The target is the 50S ribosomal protein L7 from Lactobacillus, and the binder is a nanobody. Residues are numbered sequentially along each chain as shown.

Target sequence: MHNRKKIINFLGLIQRAGKIVSGTDLVVSSIKTGKVKLVIIASDLSKATRQEIEALAQKKGLPIIDEFSELEISQAIGKTRKVLAVSDLGFSKAIQKKLNEGV

Starting binder sequence: QVQLQESGGGLVQAGSSLRLACAATGSISSMNMLGWYRQAPGKQRGMVAIILSSGETNYADSVKGRFTISRDNAKNTVYLQMNSLKPEDTATYYCHAAKFDLDDDDFDIIEYWGQGTQVTVSS

Predicted complex (target, then binder):
Amino acid sequence: MHNRKKIINFLGLIQRAGKIVSGTDLVVSSIKTGKVKLVIIASDLSKATRQEIEALAQKKGLPIIDEFSELEISQAIGKTRKVLAVSDLGFSKAIQKKLNEGV
Amino acid sequence: QVQLQESGGGLVQAGSSLRLACAATGSISSMNMLGWYRQAPGKQRGMVAIILSSGETNYADSVKGRFTISRDNAKNTVYLQMNSLKPEDTATYYCHAAKFDLDDDDFDIIEYWGQGTQVTVSS
């Protein structure tokens, strides 16, 4: 994935645009209220928490990205977090497009 | 290179209005995101309002219904209309611009920040 750093920088921009929800509890509640367009979970997230979020996202038909570590996610948004949600469809599609372009 | 300069801050009483302006030395019409952020003493800089090139806006919950972001591309200026000001709105207000292309393979982001203008709201 040659776009890794660019996607991390883009998450920082999305955070500045006020379109990131972060933290497990807030992300879970945001999924349930229908505000989420994309879920991002740390690649090193605990199995139990991962399973809970994956079940919710699947029920709501939401895409999940799990390619970034907790460290990378935290660096992107400037606070320690294992779970993010993107609340903007355009930004969500742009992230997914960049991941799918591959090498 | 774009430079951003804020103006219009000052000391006002609660309930008053202010209009902040952010003048750019370059064209803002090519910017994908323009915004206002604020930082009070001892706090982190936080989003107040943004406007995207699509025209979509986003506001912090604390300012919704009171503040309005707008832009004038001909004057290369971004505005923040602040109505019904509260003491909690006291902060340094910073202008922000970002240029990026979501369809570009390079996906490069360029960001510009102003130096800030002080808004103080007395009770």

The structures and binding outcomes described here are all computed by models; none has been measured in a laboratory.

If the binder is given F100W/L102W/F107W, it will likely bind the target no differently from the starting design. All three changes widen aromatic or greasy side chains in CDR3. In the starting design F100 packs on the target's L13 and F91, L102 on F10 and A94, and F107 on K6, F10 and K98. W100 adds F10 to its contacts, and W102 keeps its packing while its backbone gains a hydrogen bond to K97. W107 keeps only K98 as a packing partner, though its backbone now bonds to K6. Elsewhere, the binder's Y37 loses its hydrogen bond to the backbone of R16, and D108 loses its salt bridge with K6. The gains and losses may simply offset each other. The starting design remains the current lead.

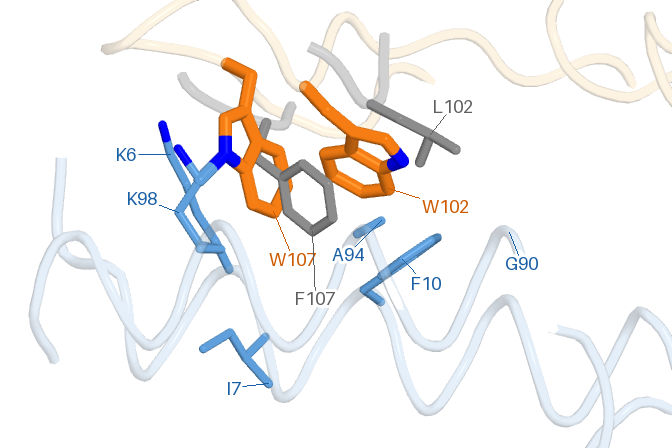
F107W and L102W near the target's K6, I7, F10, G90, A94 and K98, with the old side chains in gray, the new ones in orange and the target's residues in blue. Each close-up shows one of several predicted models, with close polar atoms joined by dashes; the text follows the consensus of the predictions, so the two can differ.

Curator note — with I50S in place, the binder plausibly binds the target the same. Position 50 lies in CDR2, where the isoleucine packs on the target's A17. The smaller, polar serine gives up that packing and instead makes a hydrogen bond to the backbone of A17, while F107 in CDR3 picks up packing on A94. One modest contact seems to replace another, which would fit the level prediction. The change is not carried forward.

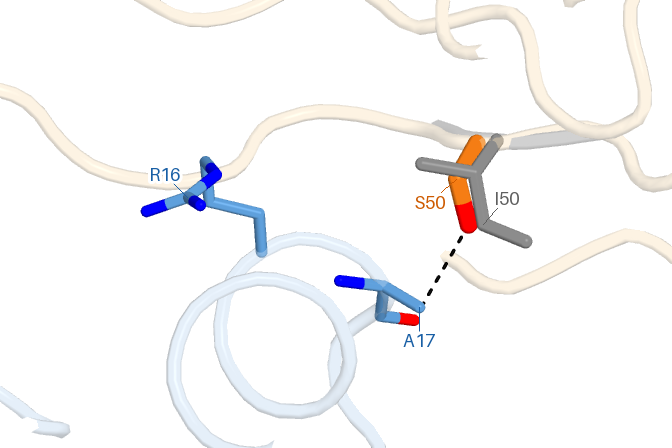
I50S beside the target's R16 and A17.

Binding to the target is what is examined for the D103Q variant, and the computed result is parity with the current lead, still the starting design. D103 sits in CDR3 and forms a salt bridge with K97, on a target helix. Glutamine is similar in size but uncharged, so the salt bridge goes and only a glancing contact with K97 remains. The model appears to give this exposed charge pair little weight. The aspartate stays.

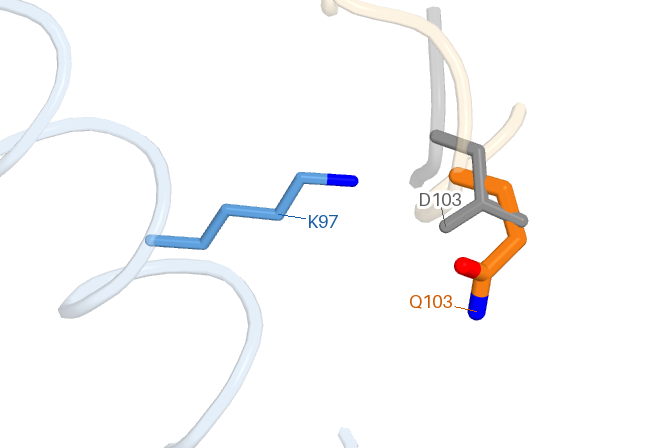
D103Q next to the target's K97.

If the binder is given F100D/D105S/D108S, it will likely bind the target much worse. In the lead, F100 packs on L13 and F91, D108 forms a salt bridge with K6, and the backbone of D105 bonds to K98 while its side chain sits near the like-charged E101. The changes put a charge where an aromatic ring met greasy residues, and remove a negative charge that faced a lysine. Either could be costly, but the three were made together and cannot be separated. The model also finds no dependable placement for this variant, so its new contacts cannot be read. The lead is unchanged.

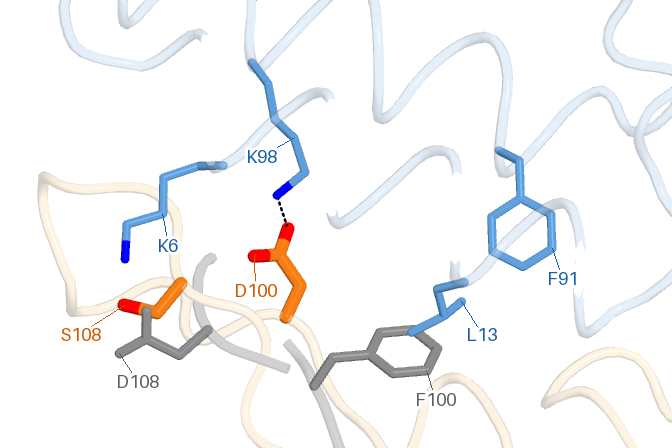
F100D and D108S around the target's K6, L13, F91 and K98.

Curator note — with M33Y/N58W/F107Q in place, the binder plausibly binds the target far worse. The changes fall in CDR1, CDR2 and CDR3 respectively. M33 packs on L13, R16 and A17; N58 makes hydrogen bonds to the backbone of A17 and G18 and packs on K19; F107 packs on K6, F10 and K98. Two positions receive bulky aromatics, and the third trades an aromatic for a polar side chain. Crowding or lost packing may be to blame, but the predicted complex is too uncertain to show which change matters. None is kept.

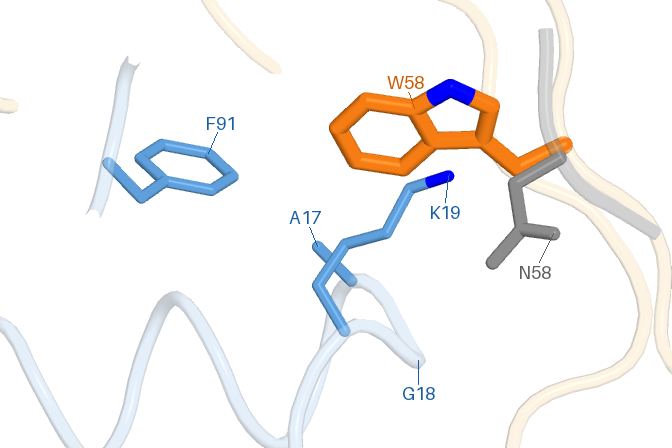
N58W near the target's A17, G18, K19 and F91.

Binding to the target is what is examined for the D104Q variant, and the predicted result is parity with the current lead. D104, in CDR3, reaches the target through its backbone, which bonds to K98. Q104 has no lasting contact of its own. Its neighbors compensate: D105 gains a salt bridge with K97 and packs on E101, and D106 gains a salt bridge with K98, though F107 no longer packs on K6. Nearby acids taking over the lysine contacts may explain why so little changes. The starting design still leads.

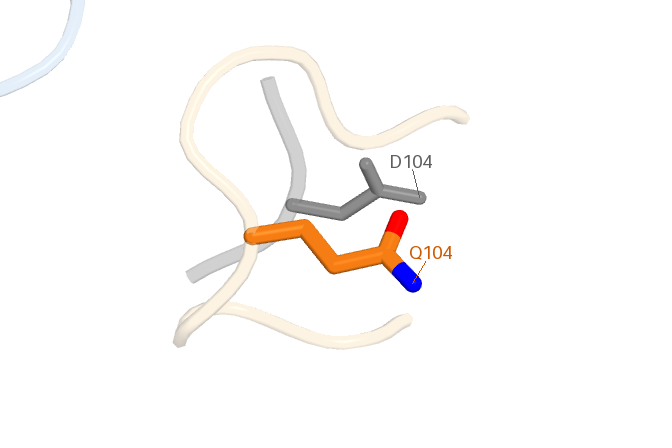
D104Q, with no target residue close enough to be drawn.

If the binder is given F100W, it will likely bind the target better. The phenylalanine in CDR3 packs on L13 and F91; the larger tryptophan covers both and also reaches F10, all on the target's helices. There are losses nearby: L102 no longer packs on F10, and D105 loses its backbone hydrogen bond to K98 while moving away from E101. The broader aromatic surface against greasy residues probably outweighs them. This single change is carried forward, and the current lead is now the starting design with W100.

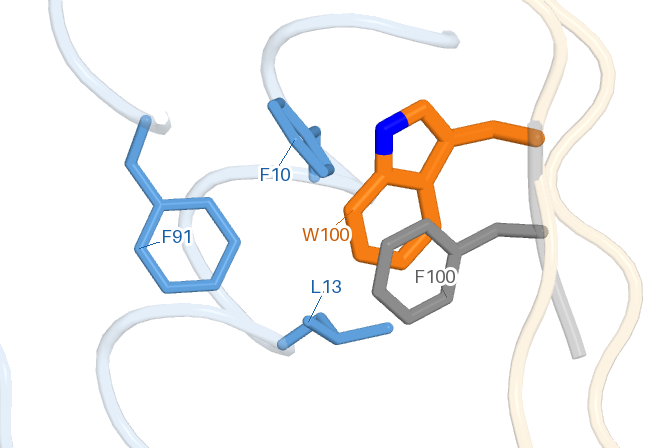
F100W against the target's F10, L13 and F91.

Curator note — with D103G in place, the binder plausibly binds the target worse. In the new lead, D103 only grazes K97 and K98, and G103 has no steady contact at all. Two contacts appear nearby, a backbone hydrogen bond from D105 to K98 and a salt bridge between D106 and K6, yet they do not rescue the prediction. Loss of charge alone is a poor explanation, since D103Q came out level in the earlier background. Glycine also removes the side chain entirely, which may be what hurts. D103 is retained.

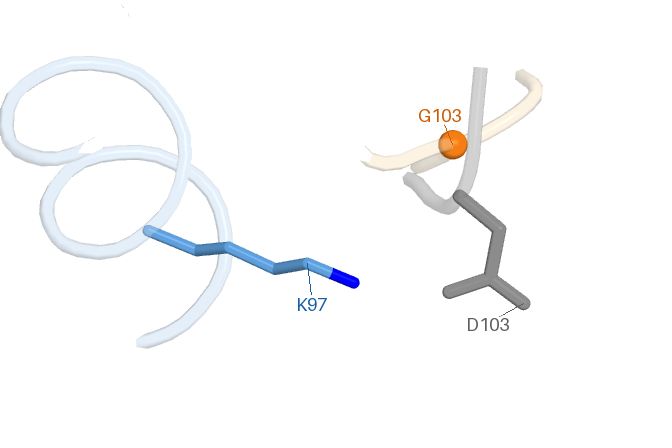
D103G near the target's K97.

Binding to the target is what is examined for the N58V/L102R/D105T variant, and the predicted result is a large loss relative to the current lead. N58 in CDR2 makes a hydrogen bond to the backbone of A17 and packs on K19. In CDR3, L102 packs on A94, K97 and K98, with a backbone hydrogen bond to K98, while D105 lightly touches N3 and K98. The arginine brings a positive charge to a spot lined by two lysines, a likely source of repulsion. Still, the blame cannot be assigned among three changes, and the model offers no trustworthy pose to inspect. The lead stands.

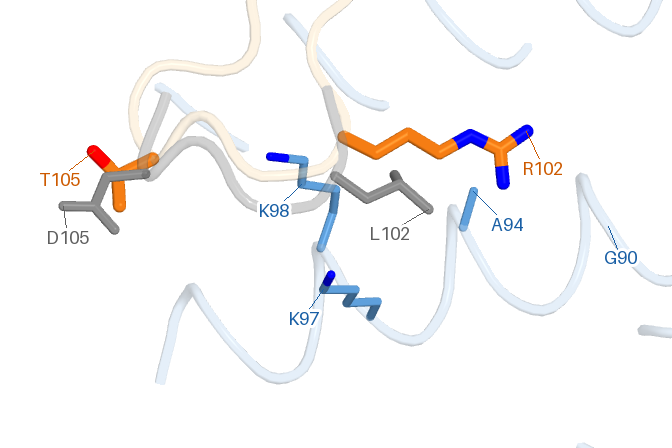
L102R and D105T near the target's G90, A94, K97 and K98.

If the binder is given D105P, it will likely bind the target better. The new proline in CDR3 touches N3 and K98 as lightly as the aspartate did, so its own contacts do not account for the gain. The differences lie alongside: D103 regains a salt bridge with K97, and the backbone of D106 now bonds to K6. These added contacts with lysines may be the benefit. P105 is carried forward, joining W100 in the current lead.

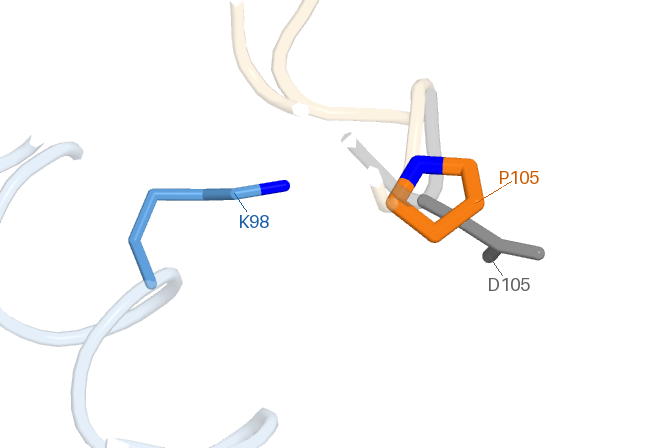
D105P beside the target's K98.

Curator note — with D106R in place, the binder plausibly binds the target worse. At position 106 in CDR3, the backbone hydrogen bond to K6 survives the change, but a negative side chain becomes a positive one close to that lysine. Y37 loses its hydrogen bond to the backbone of R16, and L102 loses both its packing on K97 and its backbone hydrogen bond to K98. I109 gains packing on L13, evidently too little to compensate. Repulsion between like charges is a reasonable suspect. The change is dropped.

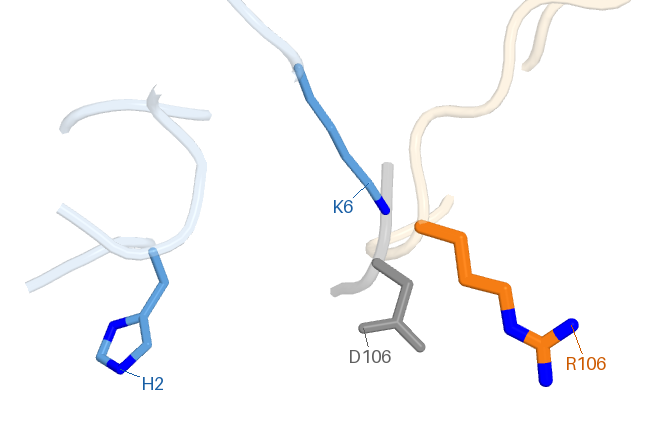
D106R near the target's H2 and K6.

Binding to the target is what is examined for the K99Y/D106S/I110Y variant, and the predicted result is a gain over the current lead. All three positions are in CDR3. Neither K99 nor I110 has a steady contact with the target, and the tyrosines that replace them have none either. S106 keeps the backbone hydrogen bond to K6. Elsewhere F107 gains packing on I7, while D103 loses its salt bridge with K97. These contacts explain little of the improvement, and nothing here shows which change brings it. All three are carried forward, alongside W100 and P105.

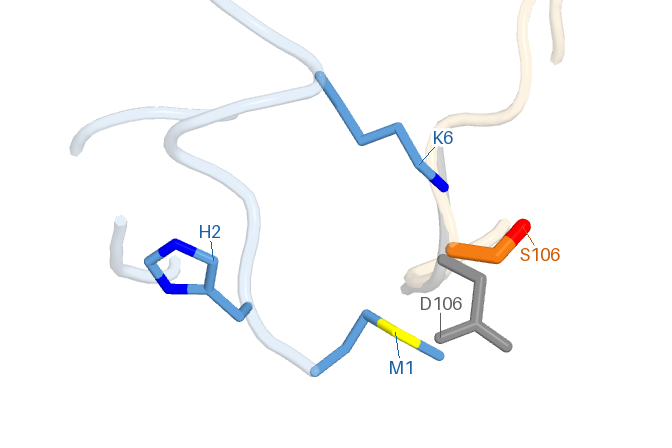
D106S near the target's M1, H2 and K6.

If the binder is given M33V/E56D/L102V, it will likely bind the target much worse. All three side chains become smaller. M33 packs on L13 and A17, but V33 packs on F91 instead. E56 in CDR2 has a salt bridge with K19 and sits near the like-charged D88; D56 loses the first and keeps the second. V102 holds A94, K97 and the backbone hydrogen bond to K98, but no longer packs on K98. A98 gains packing on L13 and D103 a salt bridge with K97, while E111 loses its packing on L13. Reduced reach may contribute, though the size of the loss is hard to read from these contacts. The lead keeps M33, E56 and L102.

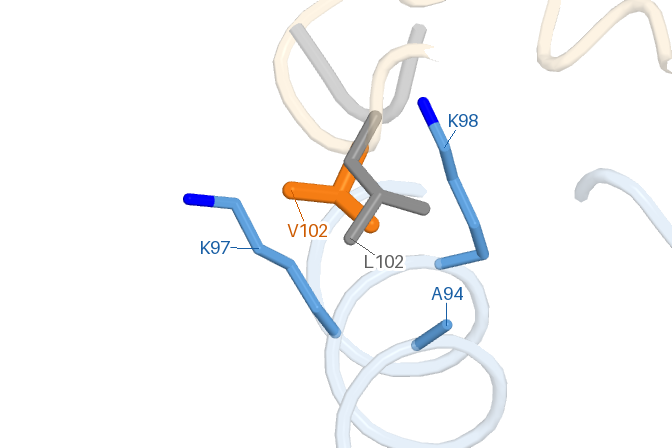
L102V near the target's A94, K97 and K98.

Curator note — with A98V in place, the binder plausibly binds the target worse. A98, in CDR3, only brushes L13, whereas the larger valine packs on it properly. That local gain comes with a shift of the whole pose. Y37 now bonds to the side chain of R16 rather than its backbone, and N58 swaps the backbones of A17 and G18 for that of R16. L52 gains packing on K19. The added bulk may disturb an arrangement that suited alanine. The lead keeps A98.

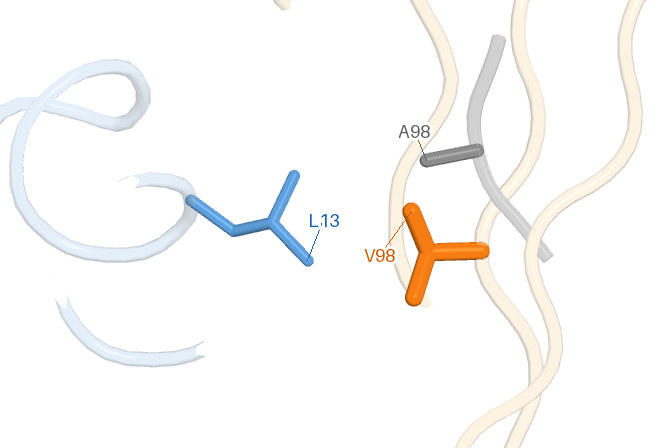
A98V against the target's L13.

Binding to the target is what is examined for the L102V variant, and the predicted result is parity with the current lead. The shorter valine gives up packing on K98 but keeps A94, K97 and the backbone hydrogen bond to K98. A98 gains packing on L13 and D103 a salt bridge with K97; in exchange F107 loses I7 and E111 loses L13. Both side chains are greasy, which may be enough here. On its own, then, this change does not reproduce the large loss predicted for M33V/E56D/L102V. L102 stays in the lead.

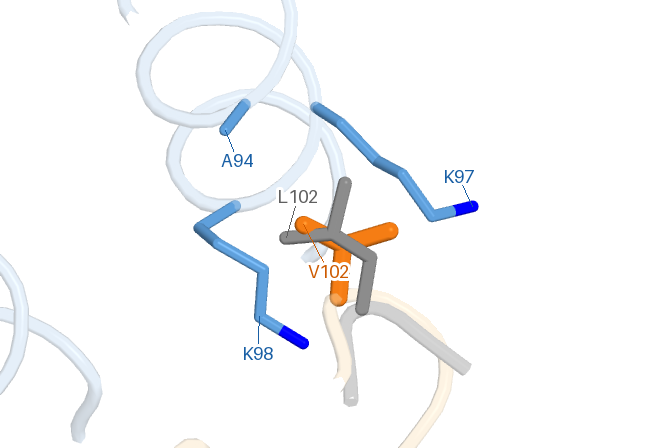
L102V near the target's A94, K97 and K98.

If the binder is given S30K/L34M/L102V, it will likely bind the target worse. S30 and L34 are in CDR1, and neither they nor their replacements hold a steady contact. V102 behaves much as it does alone, losing K98 but keeping A94, K97 and the backbone hydrogen bond. D103 again gains its salt bridge with K97, while F107 loses I7 and E111 loses L13. Since L102V alone is predicted to be neutral, the CDR1 changes are the likelier source of the loss. An extra positive charge facing a lysine-rich target may be unhelpful, but the contacts do not show it. Nothing is carried forward.

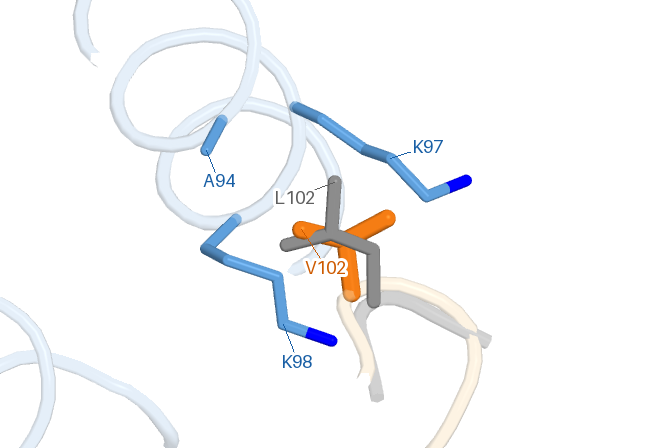
L102V, from the S30K/L34M/L102V design, near the target's A94, K97 and K98.

Curator note — with E56D in place, the binder plausibly binds the target the same. Aspartate carries the same charge as glutamate on a shorter side chain. It loses the salt bridge with K19 and remains near D88, whose like charge is unfavorable. The model evidently tolerates the loss of this one charge pair. Together with the neutral result for L102V, this turns suspicion for the M33V/E56D/L102V loss toward M33V or the combination. E56 is retained.

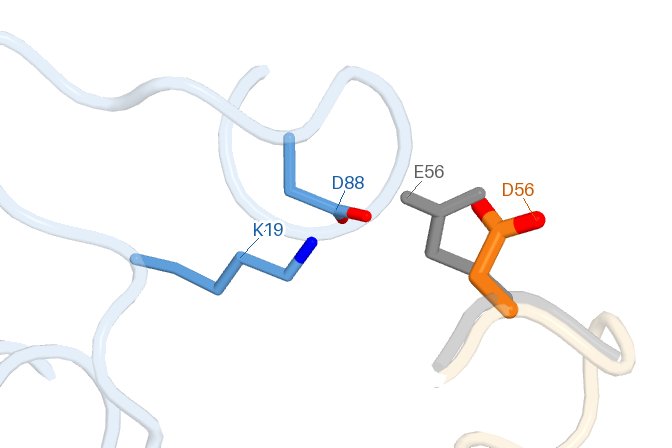
E56D between the target's K19 and D88.

Binding to the target is what is examined for the M33V/A98V/L102V variant, and the predicted result is a gain over the current lead. V33 packs on L13 and F91, where M33 had L13 and A17, and V98 packs firmly on L13. V102 leaves A94, K97 and K98 to pack on K93, with its backbone bonding to K97 instead of K98. The pose shifts again: Y37 bonds to the side chain of R16 rather than its backbone, M47 and I50 gain packing on R16, and N58 gives up its hydrogen bonds to the backbones of A17 and G18. A98V alone was predicted to be harmful and L102V neutral, so the gain appears to depend on the combination, perhaps because the smaller V33 makes room for the larger V98. All three changes are carried forward.

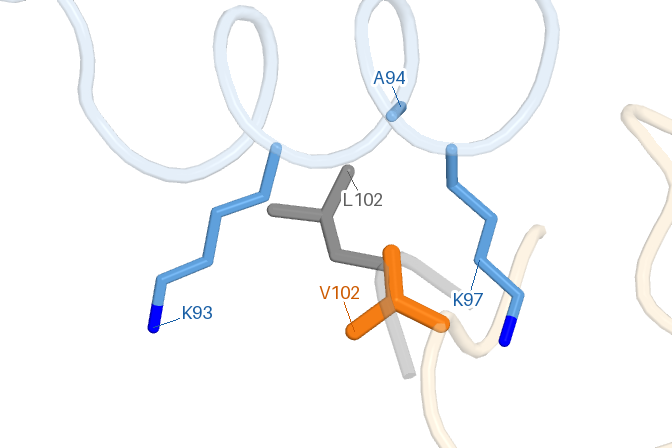
L102V near the target's K93, A94 and K97, with the old binder laid onto the new pose.

This design is the overall best, and it is predicted to bind far better than the starting one. It carries M33V, A98V, K99Y, F100W, L102V, D105P, D106S and I110Y.

Final binder sequence: QVQLQESGGGLVQAGSSLRLACAATGSISSMNVLGWYRQAPGKQRGMVAIILSSGETNYADSVKGRFTISRDNAKNTVYLQMNSLKPEDTATYYCHAVYWDVDDPSFDIYEYWGQGTQVTVSS

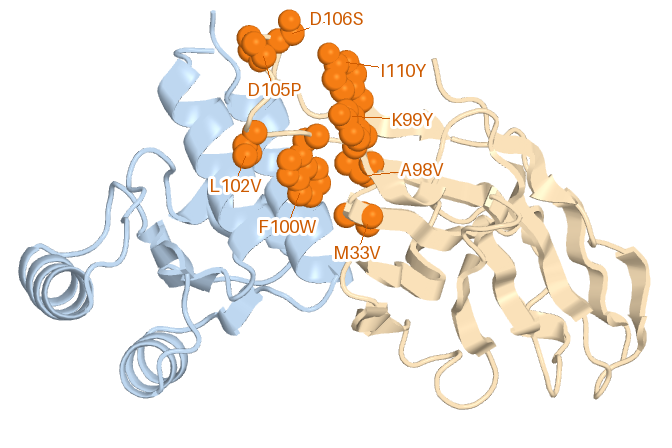
The whole final complex, with the target in pale blue, the binder in pale orange and the side chains that differ from the start as orange spheres.

What this target wants, as far as the predictions go, is a greasy center surrounded by contacts suited to positive charge. The center is formed by F10, L13, F91 and A94 on the target's helices. Position 100 is the clearest lesson: a large aromatic is favored, and tryptophan alone improves on phenylalanine. An aspartate there appeared only in a group that fared much worse, so the warning against charge is sensible but not isolated. V33 and V98 both pack on L13 in the final design. They are best treated as a matched set with V102, because valine at 98 alone is predicted to hurt.

Around the center lie K6, K19, K97 and K98, with R16 nearby. Acidic side chains suit the lysines, as with D108 against K6 and K98, and E56 against K19. Yet single salt bridges look expendable: D103Q and E56D each lose one without a predicted penalty. At 103 a side chain of some kind seems preferable to glycine. At 106 arginine is disfavored, while serine is acceptable within a successful group. Arginine at 102 is also a poor bet, though it was tried only alongside other changes; leucine and valine both serve there.

R16 is held by Y37, M47 and I50, a mix of polar and greasy contact. Position 50 tolerates serine, at least in the starting design. F107 packs along A94, K97, K98 and E101, and its replacement by glutamine came only in a group with a large predicted loss, so keeping an aromatic is the cautious choice. N58 also merits caution, since both tryptophan and valine there belonged to groups that fared far worse. Finally, proline at 105 is favored, and the gain that came with Y99, S106 and Y110 is a reminder that predicted improvements do not always show themselves in direct contacts.